# Mutating a minibinder against a Leeuwenhoekiella DUF7768 protein

The surface covered by the starting binder was largely helical, with nonpolar patches interspersed with arginines and bordered by loops. It belonged to a DUF7768 domain-containing protein from Leeuwenhoekiella, and an 87-residue minibinder met it with three helices. All structures and binding effects described here, however plausible, were computed rather than measured.

Target sequence: MKIVYIAHPIGGNVVRNLEALAKVIRQINLAEPEVVPLAPYYADVLALDDNNPAERARGLENGRCVLKSGAIREVWLYGDGVSPGMLGEIRLAEALGLPILPKTQGTKTAYNALLAGGALDKPVLGESCCKKGCNEPVYNLKYCFHHWNVANQN

Starting binder: SERIRLERELIKKAKEVIKHHKKFNSDQKNDMNIFLEEAREQIGTLPEITEEDNAIFKELSKLQSQLFPLFMARAIAEAKASGALNQ

Here is the predicted structure of the unmutated complex.
């Protein structure tokens, strides 16, 4: 038995996306006896308000905590493409060394484009800002968040 | 405060990237999307969220929703042009 994190778009048409996700979870449970499909954000989307900054941040932190738990063996991508939330999950899974498997044509196309363009190589966890004496992680173009903003003021 | 000033500068940069998106490659647009998401997360972890914090959060959210599709469309186009994606 392996626990698989199901990454699926939610934003936009939330009701339609949740219905699609439920069908994916059903299909996996009926067809994949060795797989435990997990989408912890399903309950958070139903219970929390994404328009409230603290509630959105809590939902994101819950998902990150689950991925970091050591219980997740793989990340499976579903939907018609990669959403901003899914991109965050993909980047964290890459940093943790988790296999990422796109299961739909839309996610295959989007994920392969991210790989081909090198977009998943940035930012890299642990890479440091190029500014002398700065140990903050790289945010953009070799700078951390602060120094990237400073560099672009003039 | 210094945080509010930096977040407002991020808003200005995001608007510039959206307005002139064709001169930015997919990596630059993607880095901006990550920057927007991290700023939104930082606001969400504040011990007390002011009206200005909430307004910045909503504006960052709107800018990300405008920028992310441009990033993905550009990333796919670049992959096709290089021959890395033939669908």
């Amino acid at each position: 038995m392996k626990i698989v994190y199901i990454a699926h778009p939610i934003g936009g048409n939330v009701v339609r996306n949740l219905e699609a996700l439920a069908k994916v979870i059903r299909q996996i449970n009926l067809a994949e006896p060795e797989v435990v499909p997990l989408a912890p954000y399903y309950a958070d989307v139903l219970a929390l308000d994404d328009n409230n900054p603290a509630e959105r941040a809590r939902g994101l932190e819950n998902g990150r905590c689950v991925l970091k738990s050591g219980a997740i063996r793989e990340v499976w991508l579903y939907g018609d493409g990669v959403s901003p939330g899914m991109l965050g999950e993909i980047r964290l899974a890459e940093a943790l060394g988790l296999p990422i498997l796109p299961k739909t044509q839309g996610t295959k196309t989007a994920y392969n484009a991210l790989l081909a363009g090198g977009a998943l190589d940035k930012p890299v966890l642990g890479e440091s800002c190029c500014k002398k004496g700065c140990n903050e992680p790289v945010y953009n173009l070799k700078y951390c968040f602060h120094h990237w903003n400073v560099a672009n003021q003039n | 405060s210094e945080r509010i000033r930096l977040e407002r500068e991020l808003i200005k940069k995001a608007k510039e990237v959206i307005k002139h998106h064709k001169k930015f490659n997919s990596d630059q647009k993607n880095d901006m999307n990550i920057f927007l998401e991290e700023a939104r997360e930082q606001i969400g972890t504040l011990p007390e969220i002011t009206e200005e914090d909430n307004a910045i959060f909503k504006e960052l959210s709107k800018l990300q929703s405008q920028l992310f599709p441009l990033f993905m469309a550009r990333a796919i186009a670049e992959a096709k042009a290089s021959g890395a994606l033939n669908q």

Every mutation was in the binder, and each trial was built on and compared with the running best, initially the starting design.

## R5Q and L6I

In the first helix, Arg5 had no steady contact and Leu6 grazed target Phe145. Given these mutations, the variant was expected to roughly equal the running best in binding, and it was set aside. Ile6 packed against Phe145, but binder Glu37 lost its salt bridge to target Arg56, perhaps cancelling any benefit.

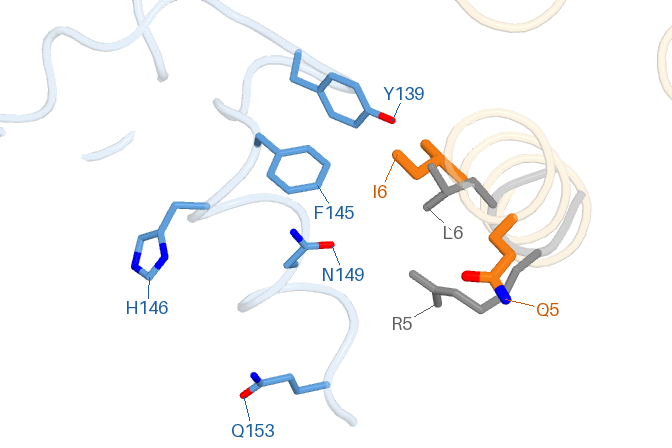
L6I and R5Q near target Phe145 and Asn149, with old side chains gray, new ones orange and target residues blue. Dashes in these pictures mark polar contacts in a single prediction; the description keeps to bonds found in a majority of the models.

## R5K, R40M and F68W

Arg5 was free of the target, Arg40 in the second helix pressed against the like-charged target Arg56, and Phe68 in the third lay on target Val82, Ser83, Pro84 and Leu87. When these mutations were modeled, the complex was stabilized, and all three were carried forward.

The pose shifted, and binder Glu41 gained a salt bridge to target Arg64. Lys5 made no steady contact, Met40 packed on Arg56 without repelling it, and Trp68 kept the old contacts while hydrogen bonding to the Val82 backbone. Charge relief and the indole's hydrogen bond may both have helped.

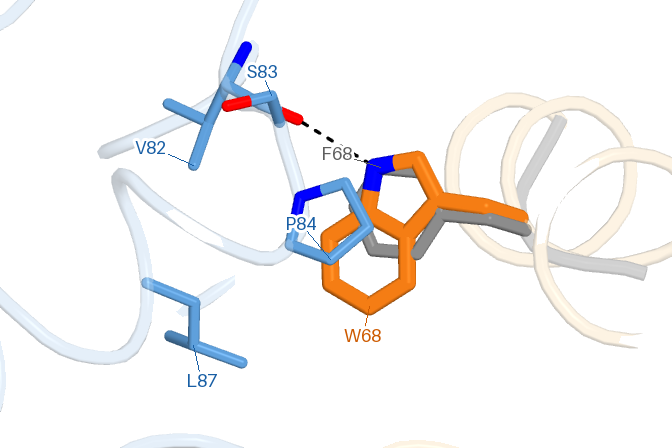
F68W with target Val82, Ser83, Pro84 and Leu87.

## K23M and F35S

Lys23, in a loop, touched target Asn154, and Phe35 in the second helix touched target Asn140. Predicted binding showed a large loss relative to the running best. No reliable pose emerged; removing an aromatic ring from the interface was a plausible cause, though K23M could have contributed.

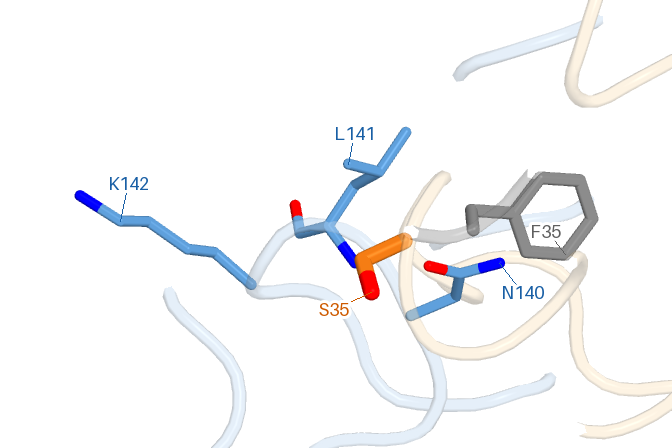
F35S, overlaid on the earlier pose, with target Asn140, Leu141 and Lys142.

## E41L and M72G

Glu41 lay on target Leu60 and paired with Arg64, while Met72 in the third helix covered target Ala110 and Leu114. The variant was expected to fall far short of the running best and could not be placed with confidence. Leucine cannot form a salt bridge, and glycine both removes packing and weakens helices, so either might have been responsible.

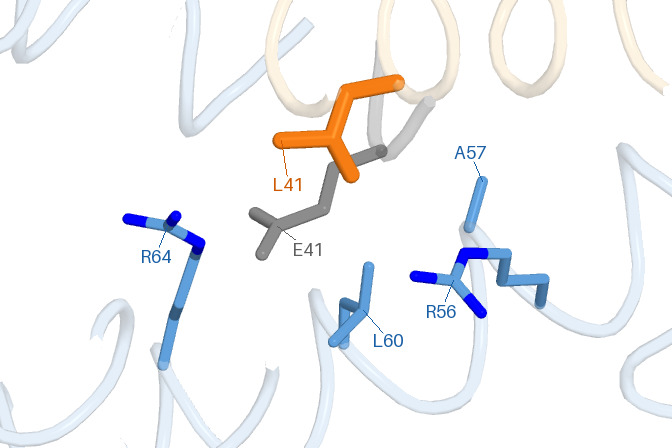
E41L with target Arg56, Leu60 and Arg64.

## Q64E and W68F

Gln64 and Trp68 both rested on target Pro84, with Trp68 also bonded to the Val82 backbone. In the model, the mutations strongly destabilized the complex, leaving its arrangement uncertain. Losing the indole's hydrogen bond while placing a charge beside a nonpolar patch may explain this.

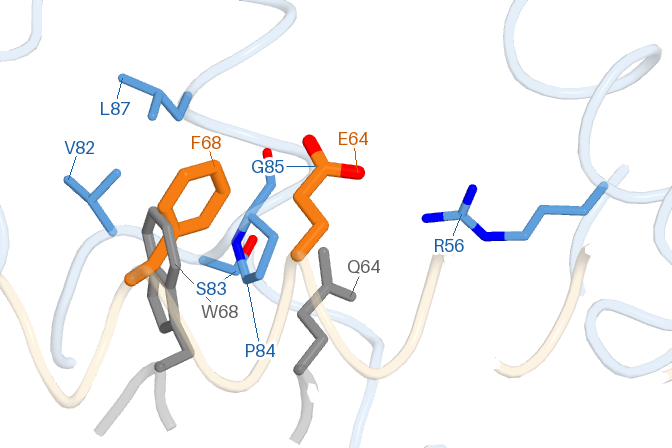
W68F and Q64E, overlaid on the earlier pose, with target Val82, Pro84 and Leu87.

## E9L and A79Y

Glu9 packed against target Phe145, and Ala79, late in the third helix, against target Ala113. The computed result for binding was a large loss. Without a dependable pose, crowding by tyrosine at a close alanine contact remained a conjecture.

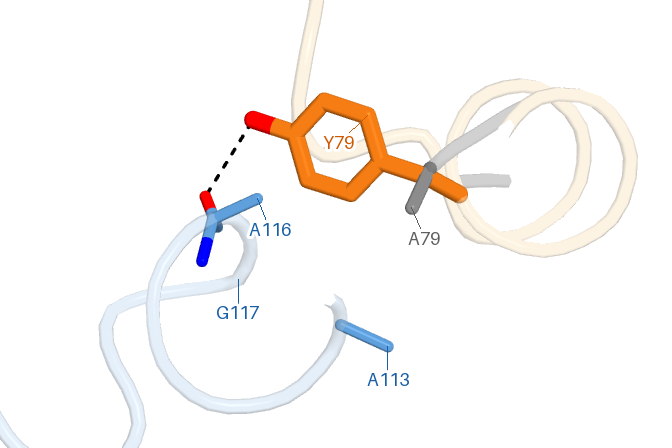
A79Y with target Ala113, Ala116 and Gly117.

## E38D and F57W

Glu38 in the second helix had no stable partner, whereas Phe57 in the third lay on target Asn51, Pro53 and Arg56. The variant was expected to surpass the running best, and both mutations were retained.

Asp38 brushed target Tyr139 and Leu141, and Trp57 kept its predecessor's partners. A broader ring might suit proline and arginine surfaces, but contacts changed elsewhere too, including a new hydrogen bond from binder Gln28 to target Asn152, so the cause was unresolved.

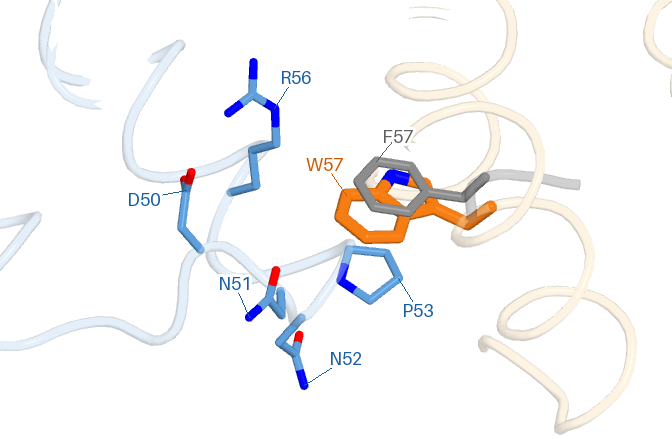
F57W with target Asn51, Pro53 and Arg56.

## T45Y, W68F and L70K

Thr45 skimmed target Ala57, Trp68 held the patch around target Val82, and Leu70 had no steady contact. Modeling these mutations greatly destabilized the complex.

In a shifted pose, Tyr45 hydrogen bonded to target Glu61 and Lys70 stayed unengaged, while Phe68 lost Val82 and binder Lys13 lost contacts around target Trp148. This second setback involving W68F suggested, without isolating it, a role for the indole.

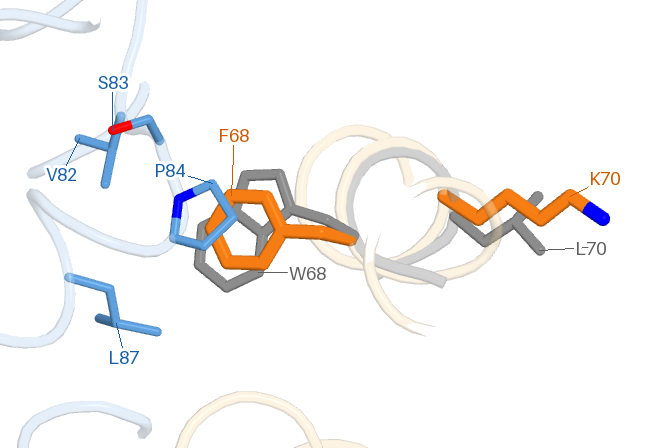
W68F and L70K with target Val82, Ser83, Pro84 and Leu87.

## D27E and E37D

In the second helix, Asp27 had no steady contact and Glu37 lightly touched target Arg56 and Leu60. Predicted binding fell far below that of the running best, and no convincing pose was found. Both mutations conserved charge, and the contacts offered no explanation.

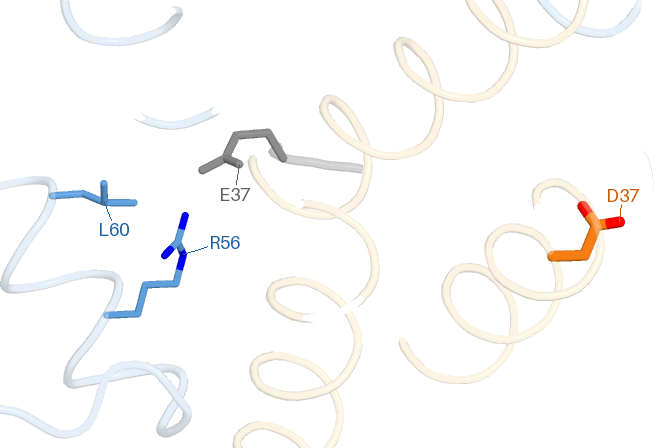
E37D, overlaid on the earlier pose, with target Arg56 and Leu60.

## L6I, E9R and I34Y

Leu6 and Glu9 grazed target Phe145, and Ile34 in the second helix packed on target Leu141. The variant was expected to bind about as well as the running best and was not kept. Ile6 and Arg9 made no steady contacts, while Tyr34 reached target Lys122, Pro123 and Leu125. Binder Asp31 and Phe35 lost Leu141, suggesting an exchange of contacts without net benefit.

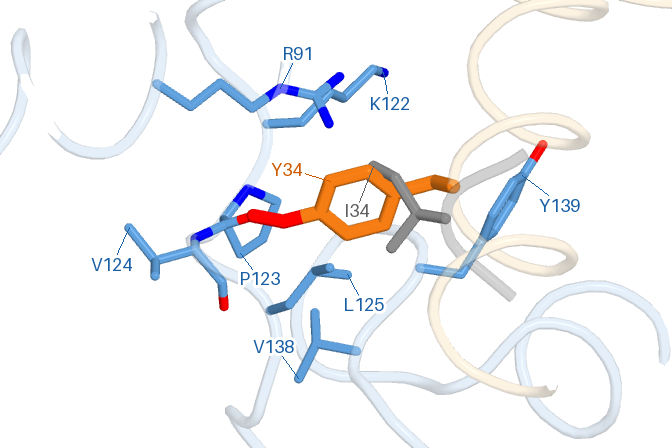
I34Y with target Lys122, Pro123 and Leu125.

## N30D and S61R

Asn30 in the second helix lay at the edge of target Leu87 and Ala119, and Ser61 in the third had no steady partner. With both mutations modeled, the complex was stabilized, and this variant became the running best.

Asp30 formed a salt bridge with target Arg91 and packed on Lys122. Arg61 paired with target Asp50 and hydrogen bonded to its backbone and to Asn51. Complementary charges at both sites probably outweighed the nearness of Arg61 to target Arg56.

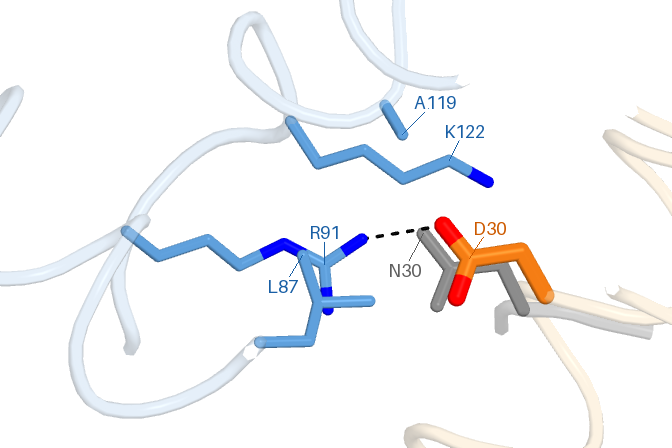
N30D with target Leu87, Arg91, Ala119 and Lys122.

## K13P, F35S and Q64L

Lys13 touched target Asn152, Phe35 sat against target Leu141, Tyr143 and Trp148, and Gln64 met target Pro84. The prediction for binding was a large loss, with no trustworthy pose. Proline may have disrupted the first helix, and serine could hardly replace the aromatic packing.

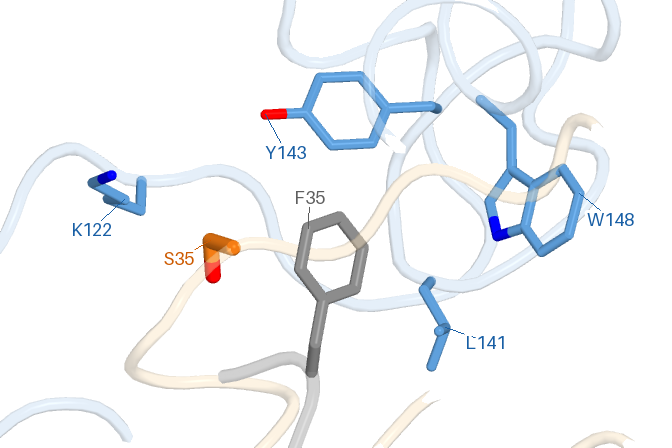
F35S, overlaid on the earlier pose, with target Leu141, Tyr143 and Trp148.

## F35W, E37F and G44T

Phe35 occupied the same site, Glu37 skimmed target Leu60, and Gly44 lay near target Pro53, Ala54 and Ala57. The variant was expected to bind far more weakly than the running best.

Trp35 moved to target Tyr139, Phe37 reached target Pro84, Leu87, Gly88 and Arg91, and Thr44 packed on Pro53 and Ala57. The added bulk may have forced the accompanying shift in pose, which broke the salt bridges of binder Asp27 and Asp30.

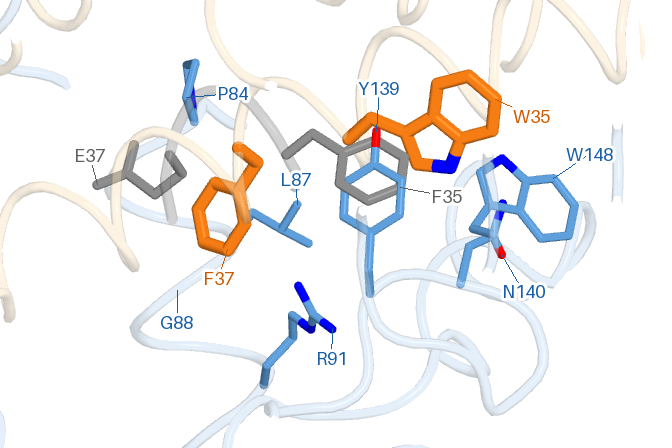
F35W and E37F with target Leu87, Arg91, Tyr139 and Trp148.

## D31F and A79W

Asp31 formed a salt bridge with target Lys122, and Ala79 rested on target Ala113. The modeled complex was strongly destabilized. Phe31 packed on target Lys122, Lys131 and Tyr143, and Trp79 spread over target Thr109, Asn112, Ala113 and Ala116. This packing apparently failed to repay the lost charge pair and the lost contacts of binder Asp27, Phe71 and Leu85.

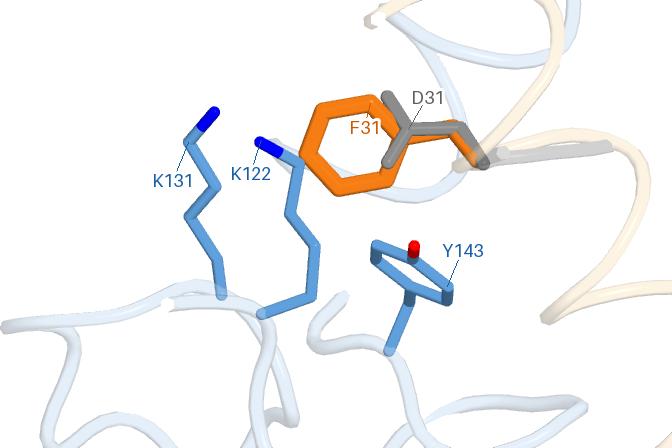
D31F with target Lys122, Lys131 and Tyr143.

## K13S and R61K

Lys13 packed on target Asn152, and Arg61 engaged target Asp50 and Asn51. Predicted binding was roughly at parity with the running best, which was retained. Ser13 only brushed Asn152, while Lys61 preserved the salt bridge and hydrogen bonds, suggesting that either basic residue could serve.

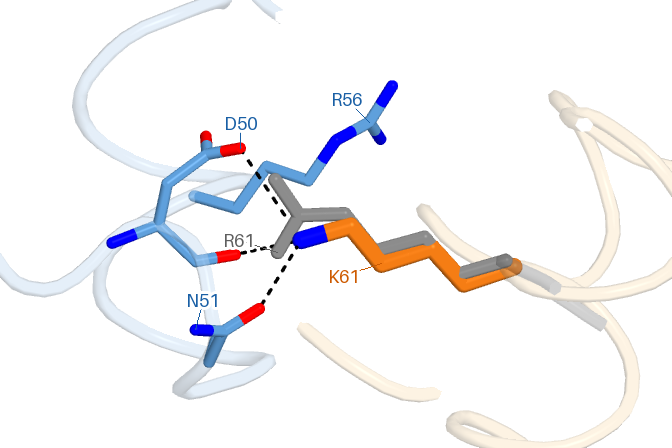
R61K with target Asp50, Asn51 and Arg56.

## What the target wanted from a binder

The best design carried R5K, N30D, E38D, R40M, F57W, S61R and F68W. It had a confidently modeled interface and was predicted to bind far better than the starting design.

Final binder: SERIKLERELIKKAKEVIKHHKKFNSDQKDDMNIFLEDAMEQIGTLPEITEEDNAIWKELRKLQSQLWPLFMARAIAEAKASGALNQ

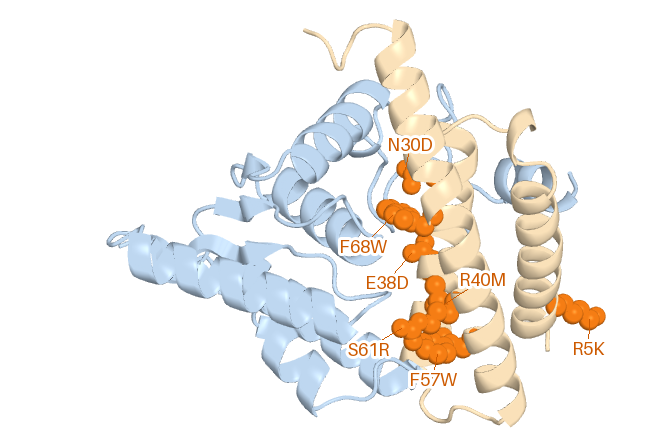
The final complex, with the target pale blue, the binder pale orange and side chains that differ from the start as orange spheres.

The predictions favored aromatic binder residues at three sites: Trp68 on target Val82 to Leu87, Trp57 on target Pro53 and Arg56, and Phe35 against target Leu141, Tyr143 and Trp148. Nonpolar binder residues Phe71, Met72, Ile76 and Ala79 covered the target helix spanning Thr109 to Leu114.

They also favored complementary charge: acids at binder positions 27, 30 and 31 for target Lys122 and Arg91, Glu41 for target Arg64, and arginine or lysine at 61 for target Asp50. A neutral residue at 40 avoided repulsion from target Arg56.

Disfavored variants included those with serine or tryptophan at 35, phenylalanine at 68, large rings at 79, glycine or proline within helices, or hydrophobic replacements for salt-bridging acids. Because mutations always came in groups, these preferences remained inferences.